# Substitutions in a minibinder against a DUF7793 protein

The starting design was an 82-residue, three-helix minibinder modelled against a DUF7793 domain-containing protein from Micrococcaceae.

Target sequence: MDPFAASLRNGLLRLNWAPGIFVTYEIAVHAARTLEKIGGHQTLPILVNITGITGVDLDARAAMKAYRGFSRIAIVGDHPMGMVLSAFARQSAAPTVYFADEEAALYWIADQNDTMPTSSASFLGPPG

Starting binder: QRVYSPEAKKFIDAFEKLVSPYFIKAFIKQGKSEKDAKKIVKRFFEDFPDDINDYYEDLKSKGKDPEKELKKLVKALKKMVQ

The two are predicted to dock like this:
């Protein structure tokens, strides 16, 4: 069973975790290597769908915080865990914002002015 | 094992108490039993007190009131899972 699906289209990386998965360190490393290969080792924006995950391994979380391969990280999912994980990501090098729906995430990724979305700005705070 | 300041410990505990009900509701909505949802959520908060502490310290470093910011986050979570 494939633990994730990764793709690149129009300069945007996408990562969809398999439904019900617990993201281990090994799975997170495999996903990161796949994304690097697909993206040609460029620093690109990414949209991550976390809707079905049950959690993230402590070591996987530490690796995600240290990773510098994305220009922007949009976390998408109809689940409170996404808001909380993006609040934890405030220390990451890349801007990280949670969205309830993909369309809002895509508009934010396309926005060259780094404008925070109005509906979610108060609980996340600005990066850095 | 990391030792947290008393203020940080209070914040970590409040964070778990206030956020847990919305995580549990979301996992139940996804088809988990209440028992399994509670187990998943308990593990999450056992694994990530360092992340909650880092969030607390980041808010303080930016001159924000951590208790007020937590209330804003909880309000947003409540709207999400209605």
């Amino acid at each position: 069973m494939d633990p994730f699906a990764a793709s690149l289209r129009n300069g945007l990386l996408r990562l969809n975790w398999a439904p019900g998965i617990f993201v281990t360190y090994e799975i997170a490393v495999h996903a990161a290597r796949t994304l690097e290969k697909i993206g040609g080792h460029q620093t690109l924006p990414i949209l991550v769908n976390i809707t079905g995950i049950t959690g993230v391994d402590l070591d996987a979380r530490a690796a995600m915080k240290a990773y510098r391969g994305f220009s922007r990280i949009a976390i998408v999912g109809d689940h409170p865990m996404g808001m909380v994980l993006s609040a934890f990501a405030r220390q990451s090098a890349a801007p990280t914002v949670y969205f309830a729906d993909e369309e809002a995430a895509l508009y934010w990724i396309a926005d060259q002015n780094d404008t925070m979305p109005t509906s979610s700005a108060s609980f996340l705070g600005p990066p850095g | 094992q990391r030792v947290y300041s008393p203020e940080a410990k209070k914040f970590i505990d409040a964070f778990e108490k206030l956020v847990s009900p919305y995580f549990i509701k979301a996992f139940i909505k996804q088809g988990k039993s209440e028992k399994d949802a509670k187990k998943i959520v308990k593990r999450f908060f056992e694994d990530f007190p360092d992340d909650i502490n880092d969030y607390y310290e980041d808010l303080k470093s930016k001159g924000k009131d951590p208790e007020k910011e937590l209330k804003k986050l909880v309000k947003a979570l409540k709207k999400m899972v209605q």

Binder Phe15, Phe23, Phe44, Ile52 and Leu77 gathered around a hydrophobic target helix running from Pro80 to Phe88. Alongside, acidic residues on binder helix 2 formed salt bridges with target Arg61, Lys65 and Arg90. All structures and outcomes here were computed, and none was tested experimentally.

## 1. Tyr22Met/Phe23Met/Asp47Val

Binder Phe23 lay against target Pro80, Met81 and Val84, while binder Tyr22 and Asp47 only grazed the surface. This variant merited a look because it left predicted binding about the same. Met23 kept only target Val84, but Val47 met target Asp57, Leu58 and Arg61, possibly compensating.

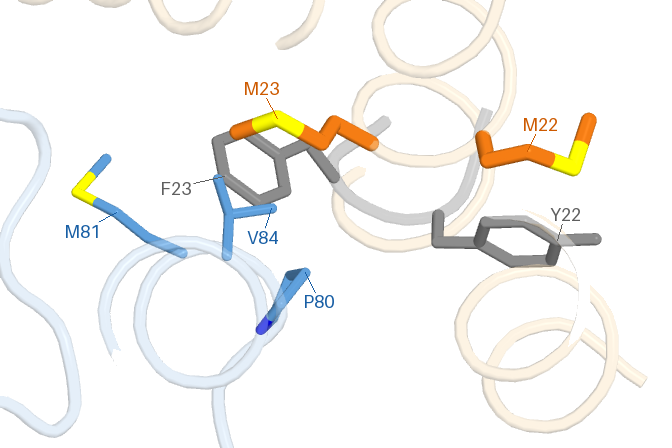
Phe23Met and Tyr22Met beside target Pro80, Met81 and Val84, with old side chains gray, new ones orange and target residues blue. Each close-up shows one of several predicted models, with close polar atoms joined by dashes; a bond that most other predictions lack is treated as absent in the text.

## 2. Phe27Ile/Leu73Lys

Consider Phe27Ile/Leu73Lys: Phe27 touched target Thr54, His79 and Met81, and Leu73 touched target Met83 and Phe123. Predicted binding worsened greatly, and no reliable pose emerged. Lysine's charge may have suited its nonpolar neighbours poorly.

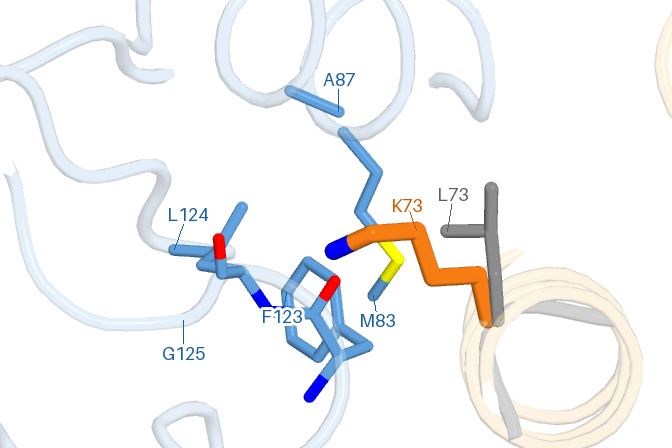
Leu73Lys, overlaid on the earlier pose, near target Met83 and Phe123.

## 3. Asp51Tyr

Asp51, on binder helix 2, paired with target Arg61 and Lys65 and touched Phe88. Taken on its own, Asp51Tyr appeared to disfavor modelled binding strongly. The binder could not be placed reliably, probably because a bulky neutral ring had replaced the partner of two positive charges.

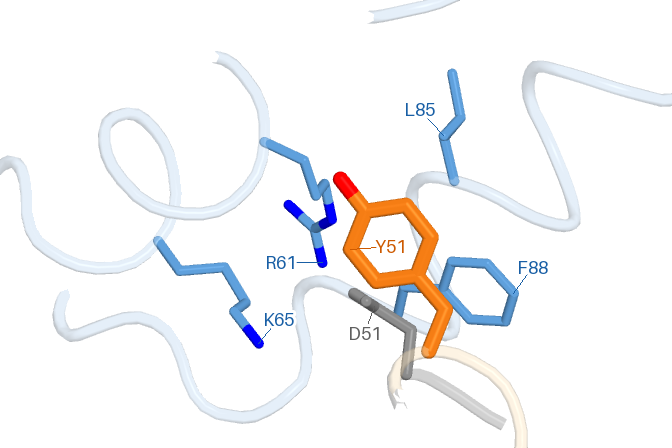
Asp51Tyr, overlaid on the earlier pose, near target Arg61, Lys65 and Phe88.

## 4. Phe27Ile/Asp47Glu

Binder Phe27 covered target Thr54, His79 and Met81, and Asp47 brushed target Val56 and Leu58. For this pair, predicted binding was steady. Ile27 made no lasting contact and Glu47 stayed marginal, but binder Gln30 gained a hydrogen bond to target His79, perhaps compensating. This tolerance implicated Leu73Lys in variant 2.

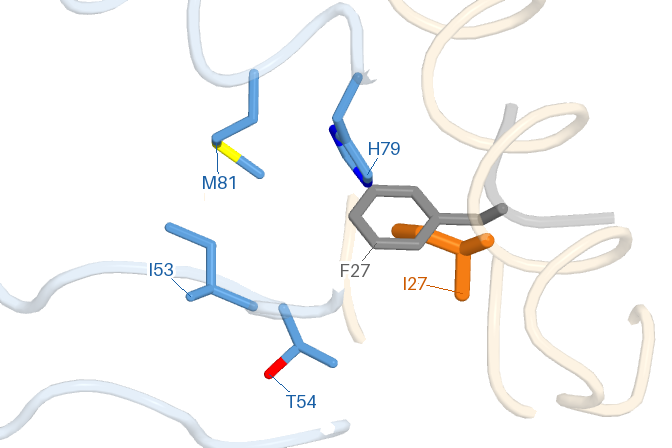
Phe27Ile near target Thr54, His79 and Met81.

## 5. Arg43Gln/Leu77Phe

Binder Arg43 rested on target Phe22, and Leu77 on target Pro80, Met83 and Val84. The pair was notable because it sharply impaired predicted binding. No dependable pose remained. Phenylalanine may have crowded the target helix, although neither substitution was tried alone.

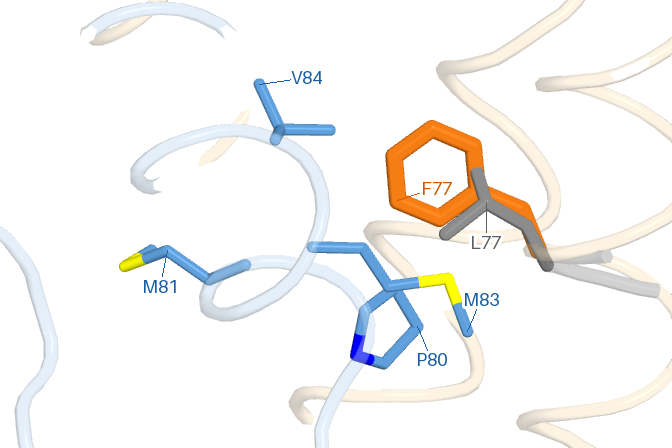
Leu77Phe, overlaid on the earlier pose, near target Pro80, Met83 and Val84.

## 6. Phe48Trp

Consider Phe48Trp, on helix 2, where phenylalanine touched target Leu58 and Arg61. It greatly improved predicted binding and became the running best. Trp48 reached target Met81, Val84 and Phe88, while binder Phe44 shifted its contacts toward target Thr54 and Gly55. The larger ring probably covered the hydrophobic helix better.

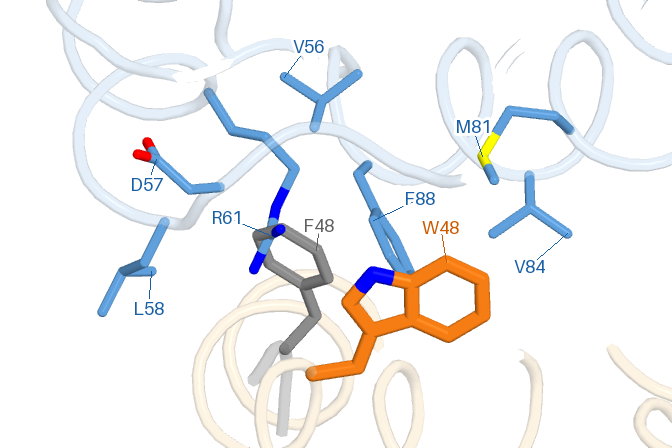
Phe48Trp among target Leu58, Arg61, Met81, Val84 and Phe88.

## 7. Phe27Val/Lys72Glu

Binder Phe27 contacted target Thr54 and His79, whereas binder Lys72 had no stable partner. Taken together, the substitutions appeared to disfavor modelled binding strongly. Neither new residue held a contact. Losing the ring may have mattered, but isoleucine had been tolerated there, so the contacts did not fully explain the drop.

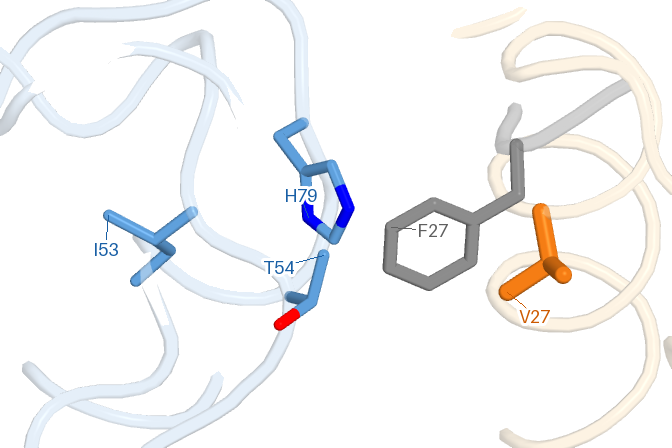
Phe27Val near target Ile53, Thr54 and His79.

## 8. Phe23Gln/Arg43Glu/Asp51Leu

Binder Phe23 sat against the start of the target helix, Arg43 touched target Phe22, and Asp51 paired with target Arg61. For this variant, predicted binding was far lower. The pose moved, Gln23 and Glu43 largely disengaged, and Leu51 touched Arg61 without a salt bridge. Lost packing and charge pairing plausibly both contributed.

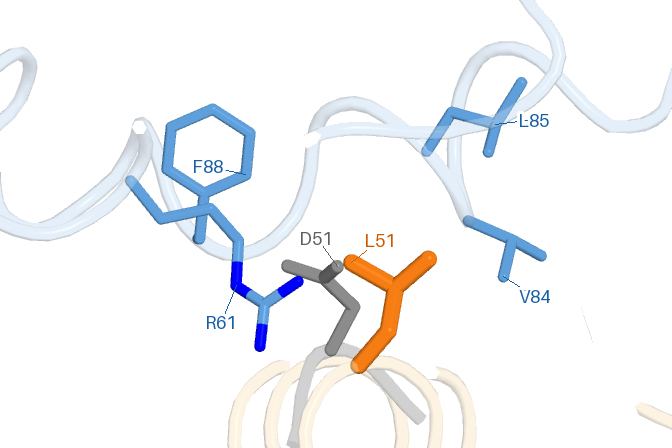
Asp51Leu near target Arg61 and Phe88, with the old binder overlaid on the new pose.

## 9. Phe23Val/Ile52Tyr

Binder Phe23 contacted target His79, Pro80, Met81 and Val84, and Ile52 met target Phe88. This pair deserved attention because it severely impaired predicted binding. No trustworthy pose was found. Valine may have left a gap, or tyrosine may have been too bulky.

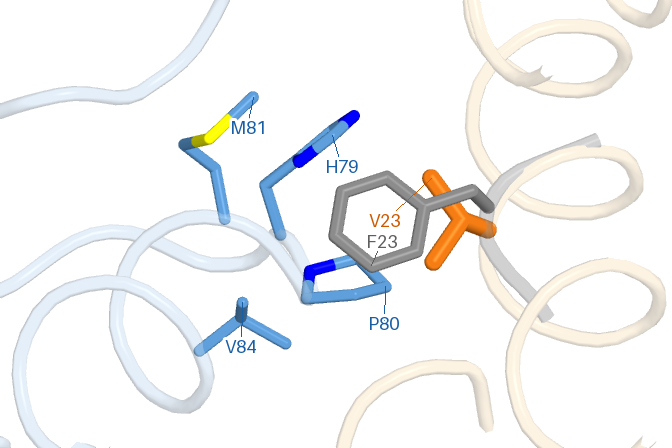
Phe23Val, overlaid on the earlier pose, near target His79, Pro80, Met81 and Val84.

## 10. Ala26Gly/Lys62Glu

Consider Ala26Gly/Lys62Glu: Ala26 touched target His79 and Pro80, while Lys62 sat near the like charge of target Arg90. Predicted binding improved, and both substitutions were carried forward. Glu62 formed a salt bridge with target Arg90 and a hydrogen bond to Gln91, likely turning repulsion into attraction. Glycine may also have made room, since binder Phe23 and Gln30 gained hydrogen bonds to target His79 and Asp78, respectively.

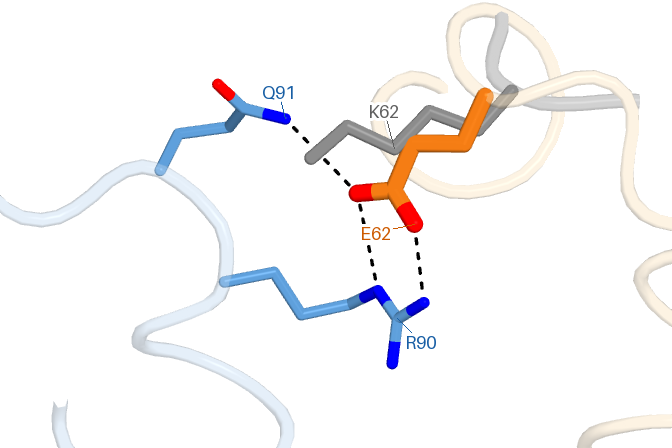
Lys62Glu beside target Arg90 and Gln91.

## 11. Phe15Leu/Ile52Leu/Glu62Gln

Binder Phe15 and Ile52 both touched target Phe88, and Glu62 paired with target Arg90. Taken as a set, the substitutions appeared to disfavor modelled binding heavily. The pose became uncertain, perhaps through reshaped packing, the lost charge, or both.

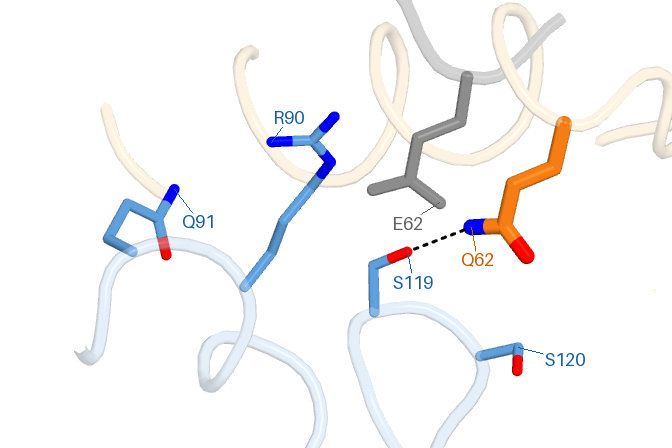
Glu62Gln near target Arg90 and Gln91.

## 12. Phe23Leu/Asp47Gln

Binder Phe23 spanned target His79, Pro80, Met81 and Val84, while the backbone of Asp47 hydrogen-bonded to target Arg61. For this pair, predicted binding was much lower. Gln47 kept that bond, but Leu23 lost target His79 and Val84, making the missing ring the likelier cause.

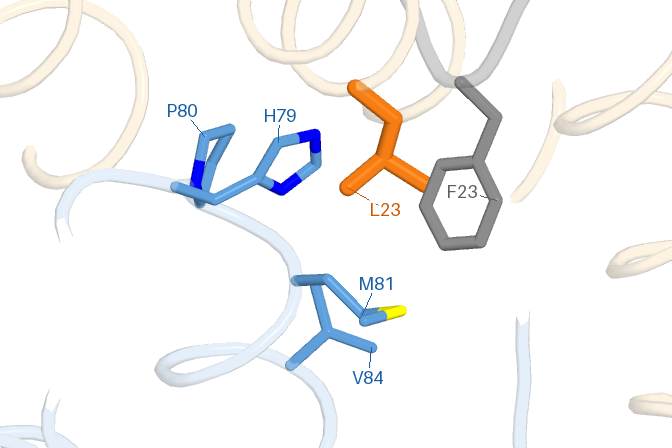
Phe23Leu near target His79, Pro80, Met81 and Val84.

## 13. Ala76Lys

Ala76, on binder helix 3, touched target Met83. Ala76Lys was worth a look because it hardly moved predicted binding. Lysine kept the contact, presumably with its charge toward solvent, but was not carried forward.

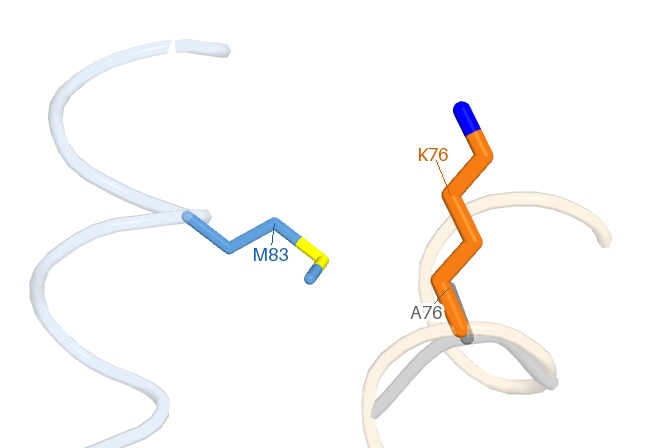
Ala76Lys beside target Met83.

## 14. Asp51Ala/Glu62Tyr/Leu73Trp

Consider this triple substitution, which replaced the acidic partners of target Arg61 and Arg90 and a leucine on target Met83. Predicted binding worsened. Trp73 spread onto target Val84, Ala87, Gly125 and Pro126, but the extra packing apparently could not offset two lost salt bridges.

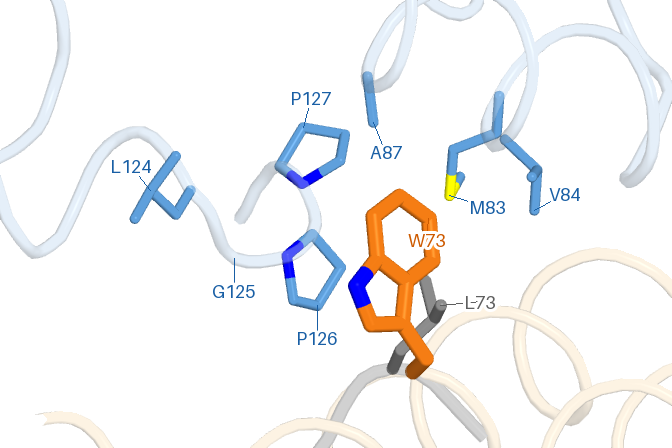
Leu73Trp near target Met83, Val84, Ala87 and Pro126, with the old binder overlaid on the new pose.

## 15. Ser61Asp

Ser61, on binder helix 2, only brushed target Gln91. Taken on its own, Ser61Asp appeared neutral for predicted binding and was not kept. Asp61 found no stable partner, suggesting that negative charge needed precise placement to help.

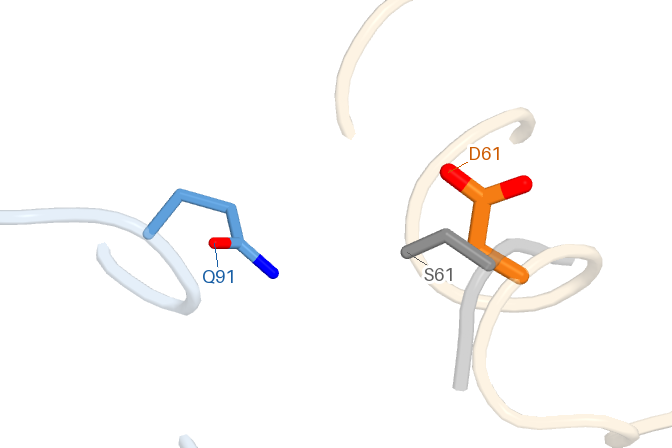
Ser61Asp near target Gln91.

## 16. Asp47Asn/Trp48His/Asp51Glu

All three original helix 2 residues contacted target Arg61, and Trp48 also covered target Val84 and Phe88. For this variant, predicted binding was higher, making it the running best. Asn47 made little contact, His48 hydrogen-bonded to the backbone of target Val56, and the longer Glu51 bridged both target Arg61 and Lys65. Binder Phe44 regained target Val84 and Leu85, possibly standing in for tryptophan. No single substitution could be credited.

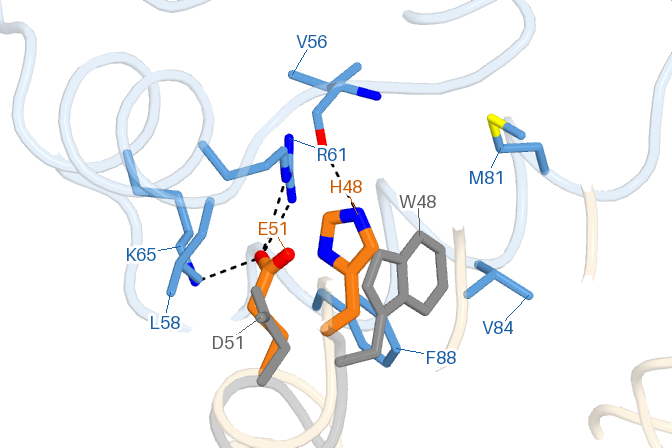
Trp48His and Asp51Glu among target Val56, Arg61, Lys65 and Phe88.

## 17. Phe27Tyr/Ile52Thr

Binder Phe27 lay on target Thr54, His79 and Met81, and Ile52 on target Phe88. The pair was instructive because it greatly impaired predicted binding. Tyr27 hydrogen-bonded to the backbone of target Ile53 but left Thr54 and Met81, while Thr52 scarcely reached target Phe88. Added polarity seemingly cost useful packing.

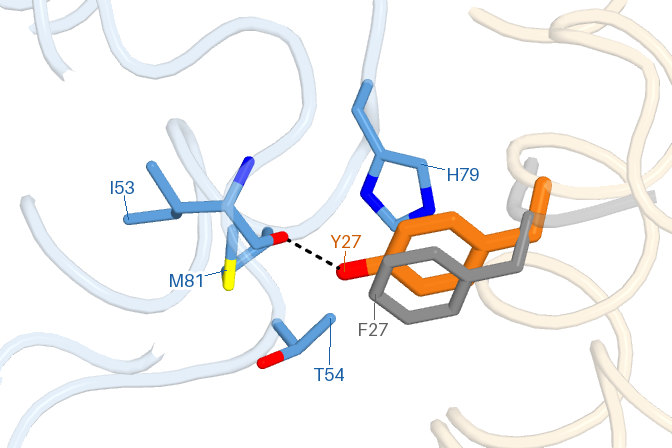
Phe27Tyr near target Ile53, Thr54, His79 and Met81.

## 18. Ile52Thr/Met80Leu

Consider Ile52Thr/Met80Leu: Ile52 touched target Phe88, and binder Met80 touched target Asp78, His79, Pro80 and Tyr98. Predicted binding worsened. Thr52 again only grazed its partner, and Leu80 kept just target Pro80 and Tyr98, so reduced reach at either site could have been responsible.

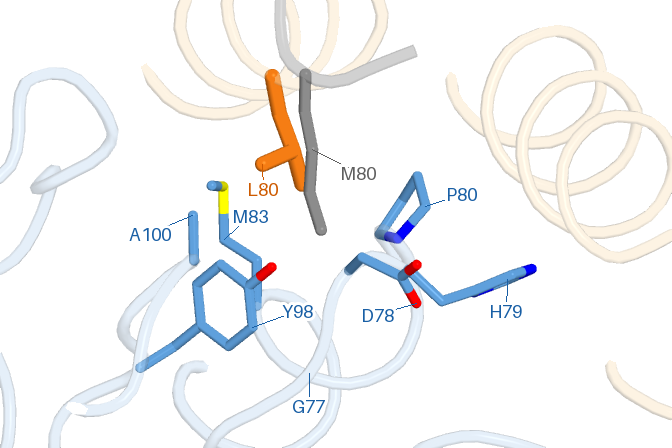
Met80Leu near target Asp78, His79, Pro80 and Tyr98.

## 19. Phe27Tyr/Ala76Lys

Binder Phe27 rested on target Thr54, His79 and Met81, and Ala76 on target Met83 and Phe123. Taken together, the substitutions appeared to disfavor modelled binding strongly. Lys76 kept both contacts, whereas Tyr27 again traded packing for a hydrogen bond to target Ile53. Because Ala76Lys alone had been neutral earlier, the added hydroxyl was the likelier cause.

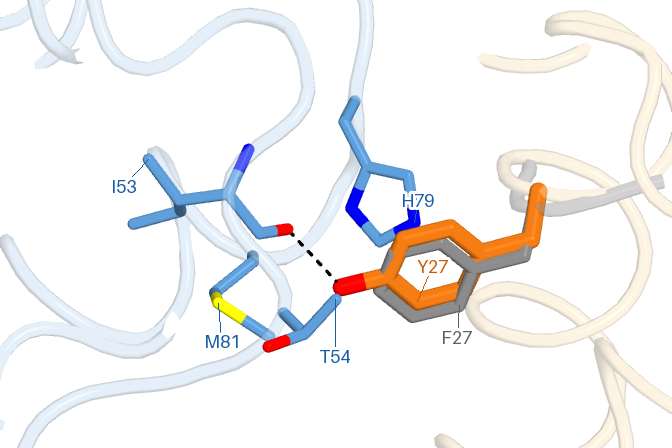
Phe27Tyr beside target Ile53, Thr54, His79 and Met81.

## The best design

Variant 16 was the best overall, with predicted binding far better than at the start. Relative to the starting design, it carried Ala26Gly/Asp47Asn/Phe48His/Asp51Glu/Lys62Glu.

Final binder: QRVYSPEAKKFIDAFEKLVSPYFIKGFIKQGKSEKDAKKIVKRFFENHPDEINDYYEDLKSEGKDPEKELKKLVKALKKMVQ

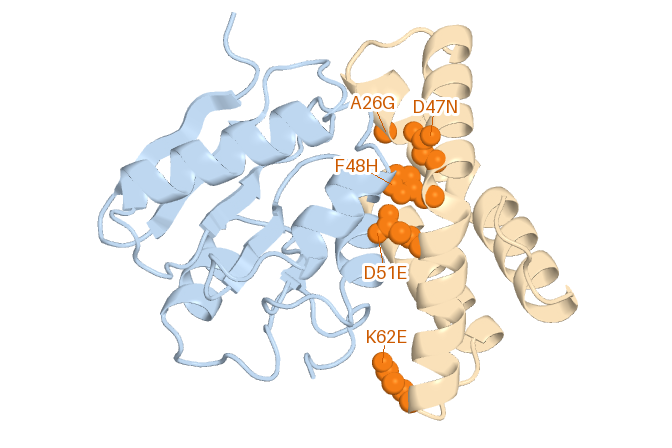
The final complex, with the target pale blue, the binder pale orange and side chains that differ from the start as orange spheres.

## What this target wants from a binder

The predictions favored a close hydrophobic fit around target Pro80 to Phe88, supplied by binder Phe15, Phe23, Phe27, Phe44, Ile52, Leu73, Leu77 and Met80. Beside it, they favored acids at binder position 51, facing target Arg61 and Lys65, and position 62, facing target Arg90. Binder position 48 accepted either tryptophan for packing or, alongside Asn47 and Glu51, histidine for a hydrogen bond to the target backbone. Positions 61 and 76 tolerated a charge without benefit.

The predictions argued against removing the acid at binder position 51 or 62, shrinking Phe23, and placing tyrosine or valine at 27, polar residues at 52, lysine at 73 or phenylalanine at 77. Apart from Asp51Tyr, these warnings came from combined substitutions, so each remains an inference.